# Designing an antibody Fv against a Pleosporales ABM domain-containing protein

Target, the ABM domain-containing protein from Pleosporales: MADSAEHVTLWCILVPCLGKEDNLREALLDLAKTVKEVESECLEYQVIESNRTPDGMPKTSFYLLERWTNESALEKHSKRDWLAIHHNLLSTEQLLVGEESIQPVKIIGGFGARSIVEAANSSN

Starting Fv, heavy chain (HC) and light chain (LC) variable domains: VH: QVQLQQSGAELVKPGASVKLSCKASGYTFTKYYMHWVKQRPGQGLEWIGEIWTLLGSANYNQIFEGKATLTVDKSSTTAYLQLSSLTSEDSAVYYCARNQRSGGFMPYWGQGTSVTVSS VL: DIVMTQSPSSLTVTAGEKVTMTCKSSQSLPQDPGAINRLTWYQQIPGQPPKLLIYWVSNRASGVPDRFTGSGSGTDFTLTISSVQAEDLAVYYCQNSYYDDTTFGVGTKLELK

A model of the two together, with the target as the first chain:
Amino acid sequence: MADSAEHVTLWCILVPCLGKEDNLREALLDLAKTVKEVESECLEYQVIESNRTPDGMPKTSFYLLERWTNESALEKHSKRDWLAIHHNLLSTEQLLVGEESIQPVKIIGGFGARSIVEAANSSN
Amino acid sequence: QVQLQQSGAELVKPGASVKLSCKASGYTFTKYYMHWVKQRPGQGLEWIGEIWTLLGSANYNQIFEGKATLTVDKSSTTAYLQLSSLTSEDSAVYYCARNQRSGGFMPYWGQGTSVTVSS
Amino acid sequence: DIVMTQSPSSLTVTAGEKVTMTCKSSQSLPQDPGAINRLTWYQQIPGQPPKLLIYWVSNRASGVPDRFTGSGSGTDFTLTISSVQAEDLAVYYCQNSYYDDTTFGVGTKLELK
Repeated sequence: MADSAEHVTLWCILVPCLGKEDNLREALLDLAKTVKEVESECLEYQVIESNRTPDGMPKTSFYLLERWTNESALEKHSKRDWLAIHHNLLSTEQLLVGEESIQPVKIIGGFGARSIVEAANSSN
Repeated sequence: QVQLQQSGAELVKPGASVKLSCKASGYTFTKYYMHWVKQRPGQGLEWIGEIWTLLGSANYNQIFEGKATLTVDKSSTTAYLQLSSLTSEDSAVYYCARNQRSGGFMPYWGQGTSVTVSS
Repeated sequence: DIVMTQSPSSLTVTAGEKVTMTCKSSQSLPQDPGAINRLTWYQQIPGQPPKLLIYWVSNRASGVPDRFTGSGSGTDFTLTISSVQAEDLAVYYCQNSYYDDTTFGVGTKLELK
């Protein structure tokens, strides 16, 4: 299954400073809510939290999976006031270790969420 | 330390093209826009355009469409300004400048590259 | 397209004097109601690249002395230098940014007697 050739997908990584985990979580969820409400060209915006390293050591990290209709949509997003406020908050409150990592990716297959109707029908 | 190192001065003939470079270091290149600004001798600043280094997508001041082309090379963390069909009006200092994320302003500037177009 | 008009085009003052210069936009800023006002000021010393001075109307950039103050709203914006120093001899530019458009004013040249 191929995605639309025009869609832009980002994988982002944010590591909170020690003691700032709740503050960063709140900031990311607030931004996600705003994006959902006012940016109809954002097709997907997932905030993902991990609380352990692969080795099992306690460490909180956040990840974003973002999917936008095209490059123009993502560029408009990059210039929104609420993103400017968000970036300023990250900096002035010193929420991150280092900088946010942003990587373009492609969804090359698989499926998203199975619908409740599909899940009910497939159980035999 | 954020640094923007621009290429050396250019002396070129009318009708030719020139490609100016801006080598970036000290930060994550793909997170920011690179802006280009023209300044003719004794004149003010003129915005040429910007490029988001993540996407390689550029926006231009309308008066520079067809004159300027912005590109980037992520592997060398270098932005480029190409000027085509040069005339004496293109003789100027050209600056690259890195924005602040979503802020609409440029806290970091290169040293400028002088371009002289002589007949 | 928005036009940024600066006045005066030049001014000459004595060191220690208070200096005020103006940037006027052809439309009210911010262009979107309730948005961030991105009006910015730069200083350019002769032979050097521009240097960020004030961003978002009134926020002083890192390392900029307290004598520099930005203010204004609507179409009228002001850069004030409370006590001019010899190193302030420069051209000052205002700038606006709106999505894909960035526009500079033509500059105000500051000279000392």

The Fv sits on a mostly helical stretch of the target, from Glu71 to His87, which includes a loop at Arg80. It also reaches Glu99 and Glu100 in another loop and Pro104 on a strand. Residues are numbered sequentially along each chain, not by an antibody scheme. All structures and binding effects here are computed, and none has been measured. The starting Fv is the current lead until a candidate improves on it.

## CDR-H1 and CDR-L1

The predicted binding outcome for HC Y27F, against the current lead, is a wash. The mutation removes a hydroxyl from CDR-H1 and keeps the ring. Tyrosine and phenylalanine both only graze target Glu99, so the hydroxyl appears to add little. HC Tyr27 stays.

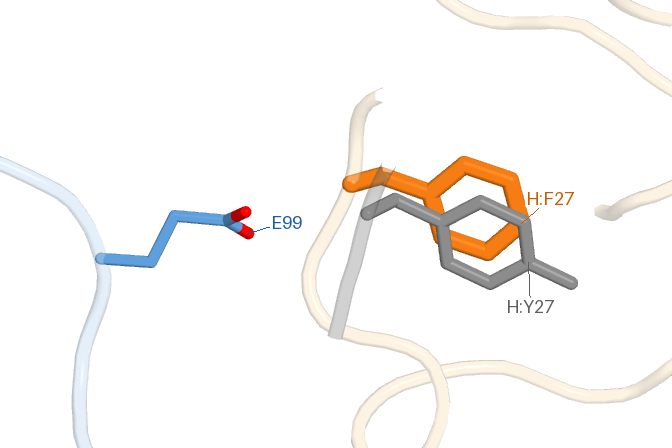
HC Y27F beside target Glu99, with the old side chain in gray, the new one in orange and target residues in blue. Each close-up shows one of several predicted models, with close polar atoms joined by dashes; a bond that most other predictions lack is treated as absent in the text.

The LC I36Y candidate's modelled affinity is far lower than the current lead's. LC Ile36, in CDR-L1, rests against target Asp81 and hydrogen-bonds to it through its own backbone. With tyrosine, no reliable bound structure emerges. The long, rigid ring may not fit where isoleucine does, which could also displace the backbone bond. The mutation is dropped.

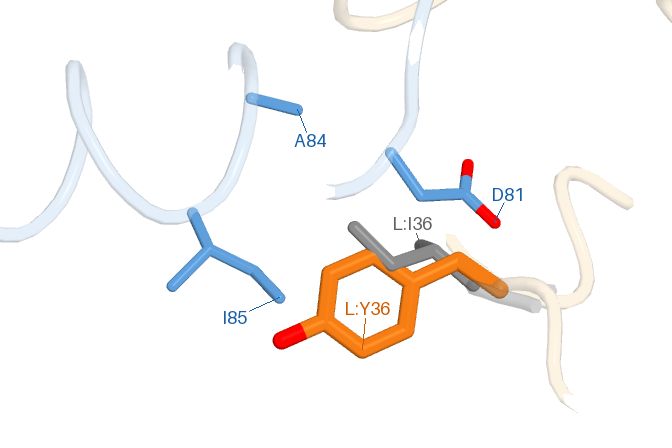
LC I36Y with target Asp81, Ala84 and Ile85.

In the LC G34Y candidate, predicted recognition of the target is about equal to that of the current lead. This CDR-L1 position only brushes target Asp81, before and after. Elsewhere, LC Trp56 gains packing against target Asn88, while LC Tyr99 loses its hydrogen bond to target Arg80. A ring seems to be tolerated here because it lies largely outside the interface, and it is not carried forward.

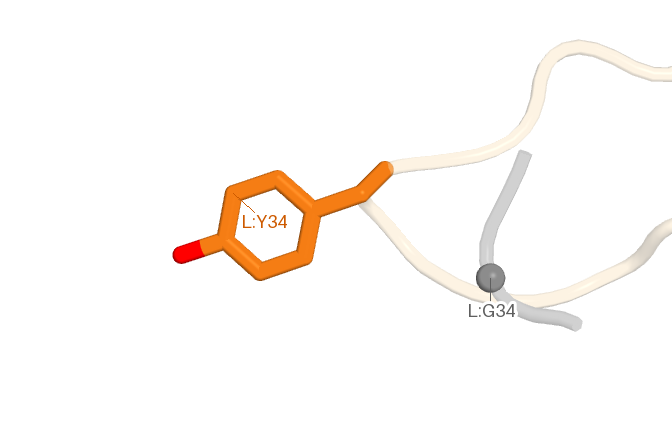
LC G34Y, with the old binder laid onto the new pose and no target residue near enough to draw.

## Around target Lys79 and Asp81

Expected affinity after HC Y33I is reduced. HC Tyr33, in CDR-H1, hydrogen-bonds to target Ser78 and lies against target Lys79, whose aliphatic stem suits an aromatic face. Isoleucine has no hydroxyl and hardly reaches Lys79. Packing is also lost between HC Leu55 and target Leu74, and between LC Tyr99 and target Lys79. A smaller hydrophobic group is apparently not enough, so the tyrosine stays.

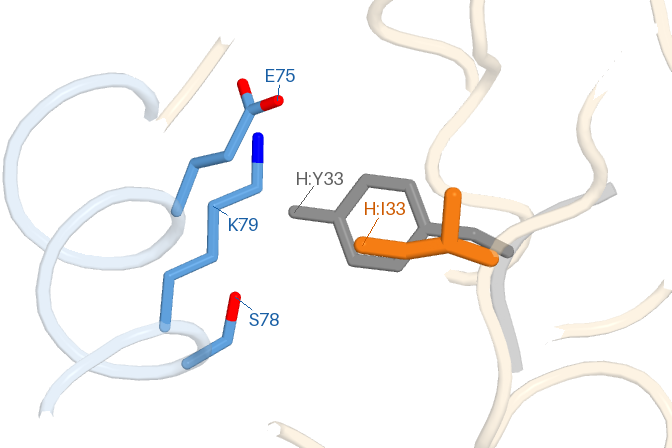
HC Y33I with target Glu75, Ser78 and Lys79.

The bottom line on LC R38G is much poorer predicted binding. LC Arg38, in CDR-L1, forms a salt bridge with target Asp81, and the glycine candidate yields no dependable pose. Losing that charge pair is a plausible cause, although glycine could also loosen the loop that carries LC Ile36. The arginine is kept.

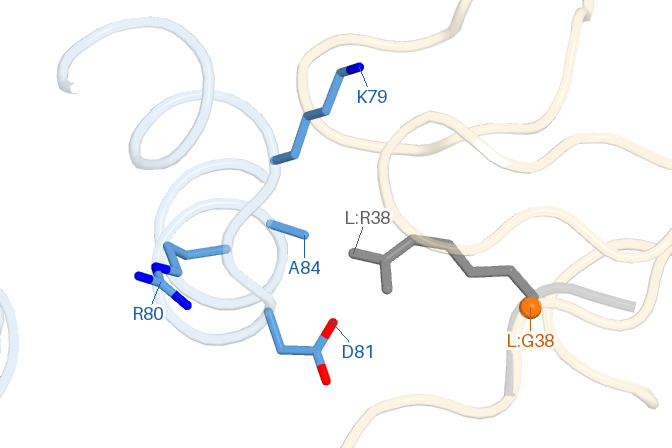
LC R38G with target Lys79, Arg80, Asp81 and Ala84.

The HC Y33N mutation sharply reduces computed affinity. Asparagine can form hydrogen bonds, but it does not reproduce the tyrosine's bond to target Ser78 and makes only glancing contact with Lys79. HC Tyr32 also loses its bond to target Glu99, HC Trp52 its packing on target Ser78, and HC Leu55 its packing on target Leu74. As with isoleucine, removing the ring seems to unsettle the neighbouring contacts. The current lead stands.

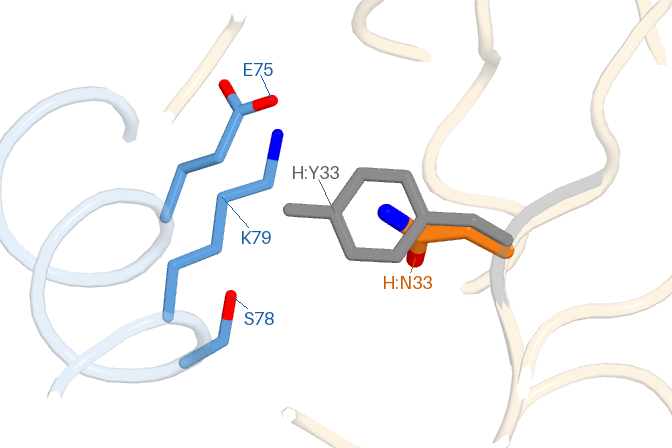
HC Y33N with target Glu75, Ser78 and Lys79.

For HC E50K, the modelled outcome against the current lead is a large loss. HC Glu50, in CDR-H2, makes a salt bridge with target Lys79 but also sits near the like charge of target Glu75. Lysine could in principle pair with Glu75, yet the complex cannot be modelled with confidence. Pairing with Lys79 probably matters more than relieving the repulsion from Glu75, and the glutamate remains.

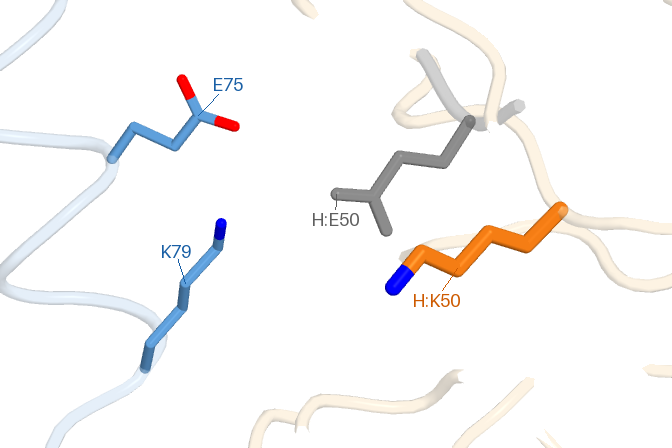
HC E50K with target Glu75 and Lys79.

## The light-chain loops and HC position 33

The LC W56I candidate's predicted affinity is far below the current lead's. LC Trp56, in CDR-L2, lies against target Ala84, a small residue that leaves room for a broad ring to approach the helix. Isoleucine gives no trustworthy bound arrangement, perhaps because it cannot cover the same surface. The tryptophan stays.

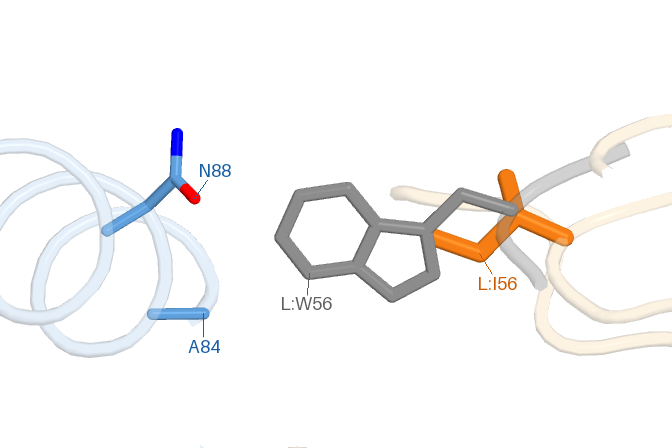
LC W56I with target Ala84 and Asn88.

In the LC A35S candidate, computed recognition roughly matches that of the current lead. Alanine at this CDR-L1 position scarcely meets target Asp81, whereas serine hydrogen-bonds to it. HC Lys31 gains packing on target Glu100 and LC Trp56 on target Asn88, but HC Thr28 loses its bond to target Glu99. These changes may cancel, or the new bond may simply replace one to water. The mutation is not adopted.

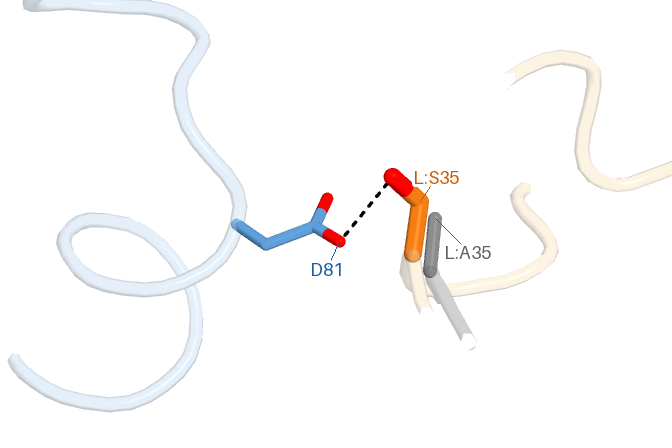
LC A35S with target Asp81.

Predicted affinity after HC Y33K is reduced. Lysine keeps the hydrogen bond to target Ser78 and adds a salt bridge to target Glu75, but it puts a positive charge beside target Lys79, where the ring was packed. HC Lys31, HC Arg101 and LC Trp56 gain contacts with target Ile102, His87 and Asn88, respectively. LC Tyr99, however, loses its packing on target Lys79 and its bond to target Arg80. Isoleucine, asparagine and lysine all give up the ring's contact with Lys79, which suggests that this packing is central to the tyrosine's value. HC Tyr33 is retained.

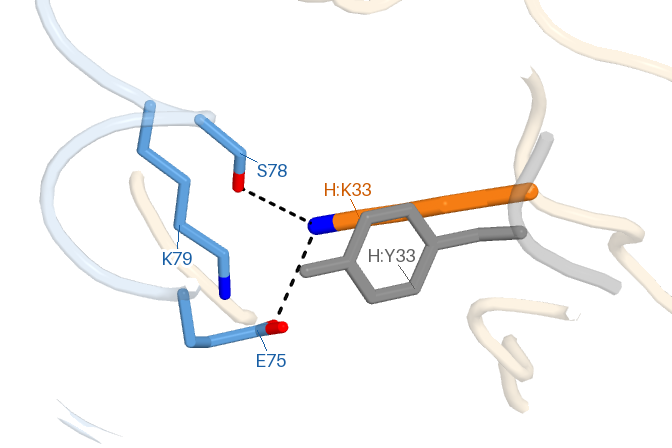
HC Y33K with target Glu75, Ser78 and Lys79.

The bottom line on LC N37I is improved predicted binding. Neither side chain at this CDR-L1 position makes lasting contact with the target. The new contacts arise elsewhere: LC Asp32 forms a salt bridge with target Arg80 and a hydrogen bond to the backbone of target Asp81, and HC Ser102 packs against target Leu83. The branched, hydrophobic isoleucine may favor a loop shape that brings LC Asp32 to the target. This candidate becomes the current lead.

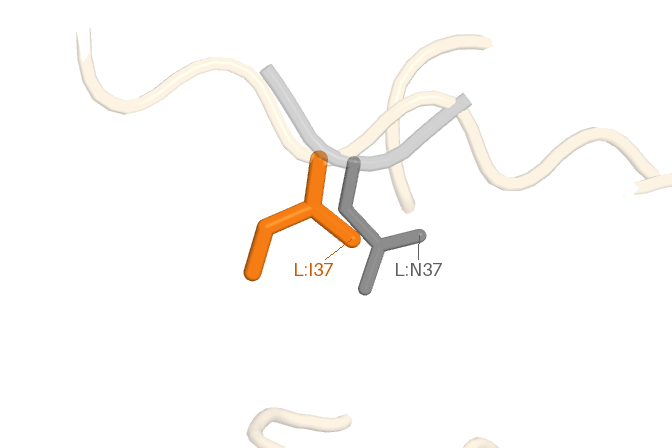
LC N37I, with no target residue near enough to draw.

## CDR-H3 and the interface rim

The HC S102K mutation reduces expected affinity relative to the current lead, which now carries LC N37I. HC Ser102, in CDR-H3, nestles against target Leu83 and Ala84 and hydrogen-bonds to target His87 and the backbone of Ser78. Lysine trades all of these for packing and a hydrogen bond at target Asn88. The space seems to suit a short polar residue, with a long one forced to reach farther along the helix. The serine stays.

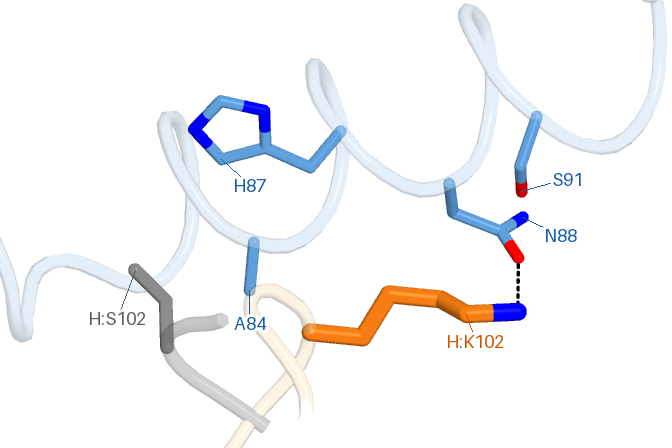
HC S102K, with the old binder laid onto the new pose, beside target Ala84, His87, Asn88 and Ser91.

The computed outcome for LC A61Y, against the current lead, is essentially no change. Neither alanine nor tyrosine at this CDR-L2 position engages the target consistently, so the added ring presumably has nothing to bind. It is left out.

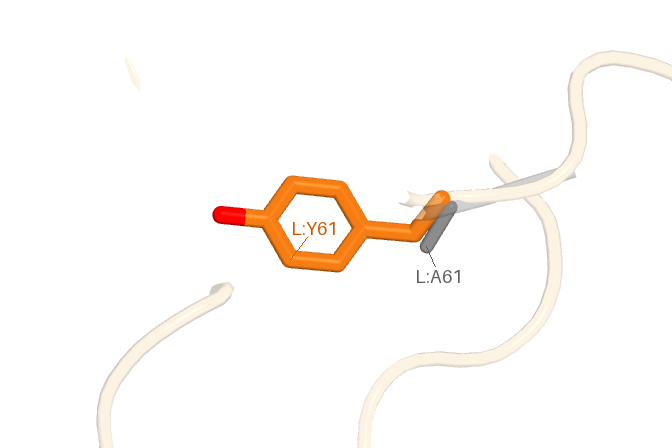
LC A61Y, with no target residue within drawing range.

The HC K31N candidate's predicted affinity is much higher than the current lead's. HC Lys31, in CDR-H1, packs against target Glu99 and Glu100, forms a salt bridge with Glu99 and hydrogen-bonds to the backbone of Glu100. Asparagine keeps only the backbone bond, while HC Thr28 gains packing on target Glu99. A shorter side chain may let the loop settle closer, and an exposed salt bridge from a flexible lysine is often worth little. Still, the contacts do not fully explain so large a gain. This candidate becomes the current lead.

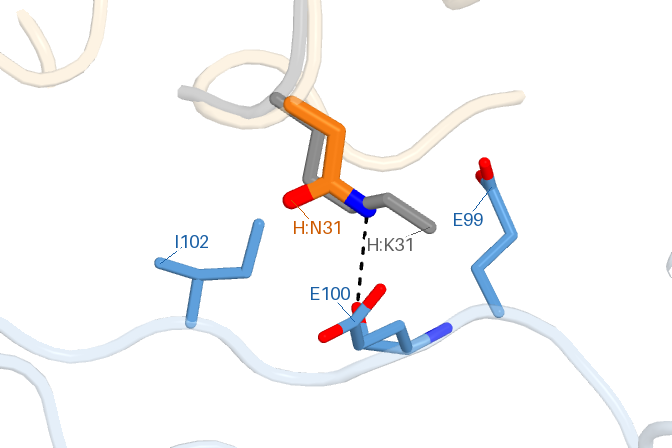
HC K31N with target Glu99, Glu100 and Ile102.

## The resulting Fv

The best design overall carries HC K31N/LC N37I. Its interface is modelled with confidence, and it is predicted to bind far better than the starting Fv.

Final sequence: VH: QVQLQQSGAELVKPGASVKLSCKASGYTFTNYYMHWVKQRPGQGLEWIGEIWTLLGSANYNQIFEGKATLTVDKSSTTAYLQLSSLTSEDSAVYYCARNQRSGGFMPYWGQGTSVTVSS VL: DIVMTQSPSSLTVTAGEKVTMTCKSSQSLPQDPGAIIRLTWYQQIPGQPPKLLIYWVSNRASGVPDRFTGSGSGTDFTLTISSVQAEDLAVYYCQNSYYDDTTFGVGTKLELK

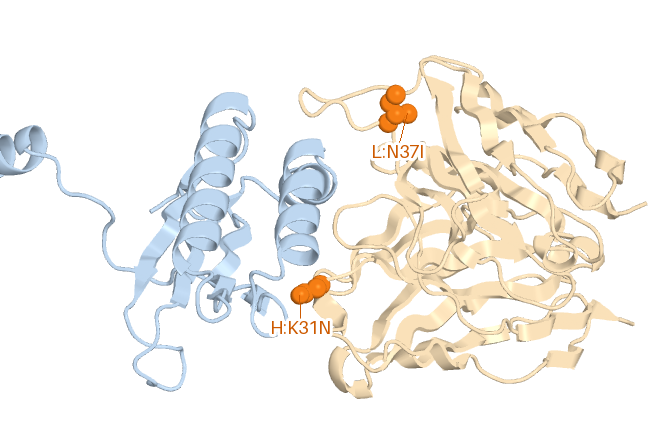
The whole final complex, with the target in pale blue, the binder in pale orange and the side chains that differ from the start as orange spheres.

## What this target wants from a binder

The predictions favor a binder built around target Lys79 and Asp81. Lys79 is best served by an aromatic ring with a hydroxyl for nearby Ser78, at HC Tyr33, and by a negative charge, at HC Glu50. Asp81 suits the positive charge of LC Arg38 and the compact hydrophobic shape of LC Ile36. Around target Ala84, the preference is for a broad ring at LC Trp56 and a small side chain at HC Ser102.

Two further choices improve predicted binding. Isoleucine at LC 37 seems to help indirectly, by letting LC Asp32 reach target Arg80. At HC 31, a short, neutral asparagine bonded to the backbone of target Glu100 does better than lysine.

Other modelled contacts remain untested by mutation. HC Trp52, Leu54 and Leu55 cover the patch from target Glu71 to Ser78, along with Pro104. HC Thr28 and Tyr32 hold target Glu99, HC Arg101 engages target His87 and Glu100, and LC Tyr99 and Asp100 add to the grip on target Lys79.

The predictions argue against positive charge beside target Lys79, against removing LC Arg38 or the rings at HC 33 and LC 56, and against enlarging LC 36 or HC 102. The changes tried at HC 27 and at LC 34, 35 and 61 make little difference. An added salt bridge or hydrogen bond is not enough to raise computed affinity here, so each should be weighed against the packing it displaces.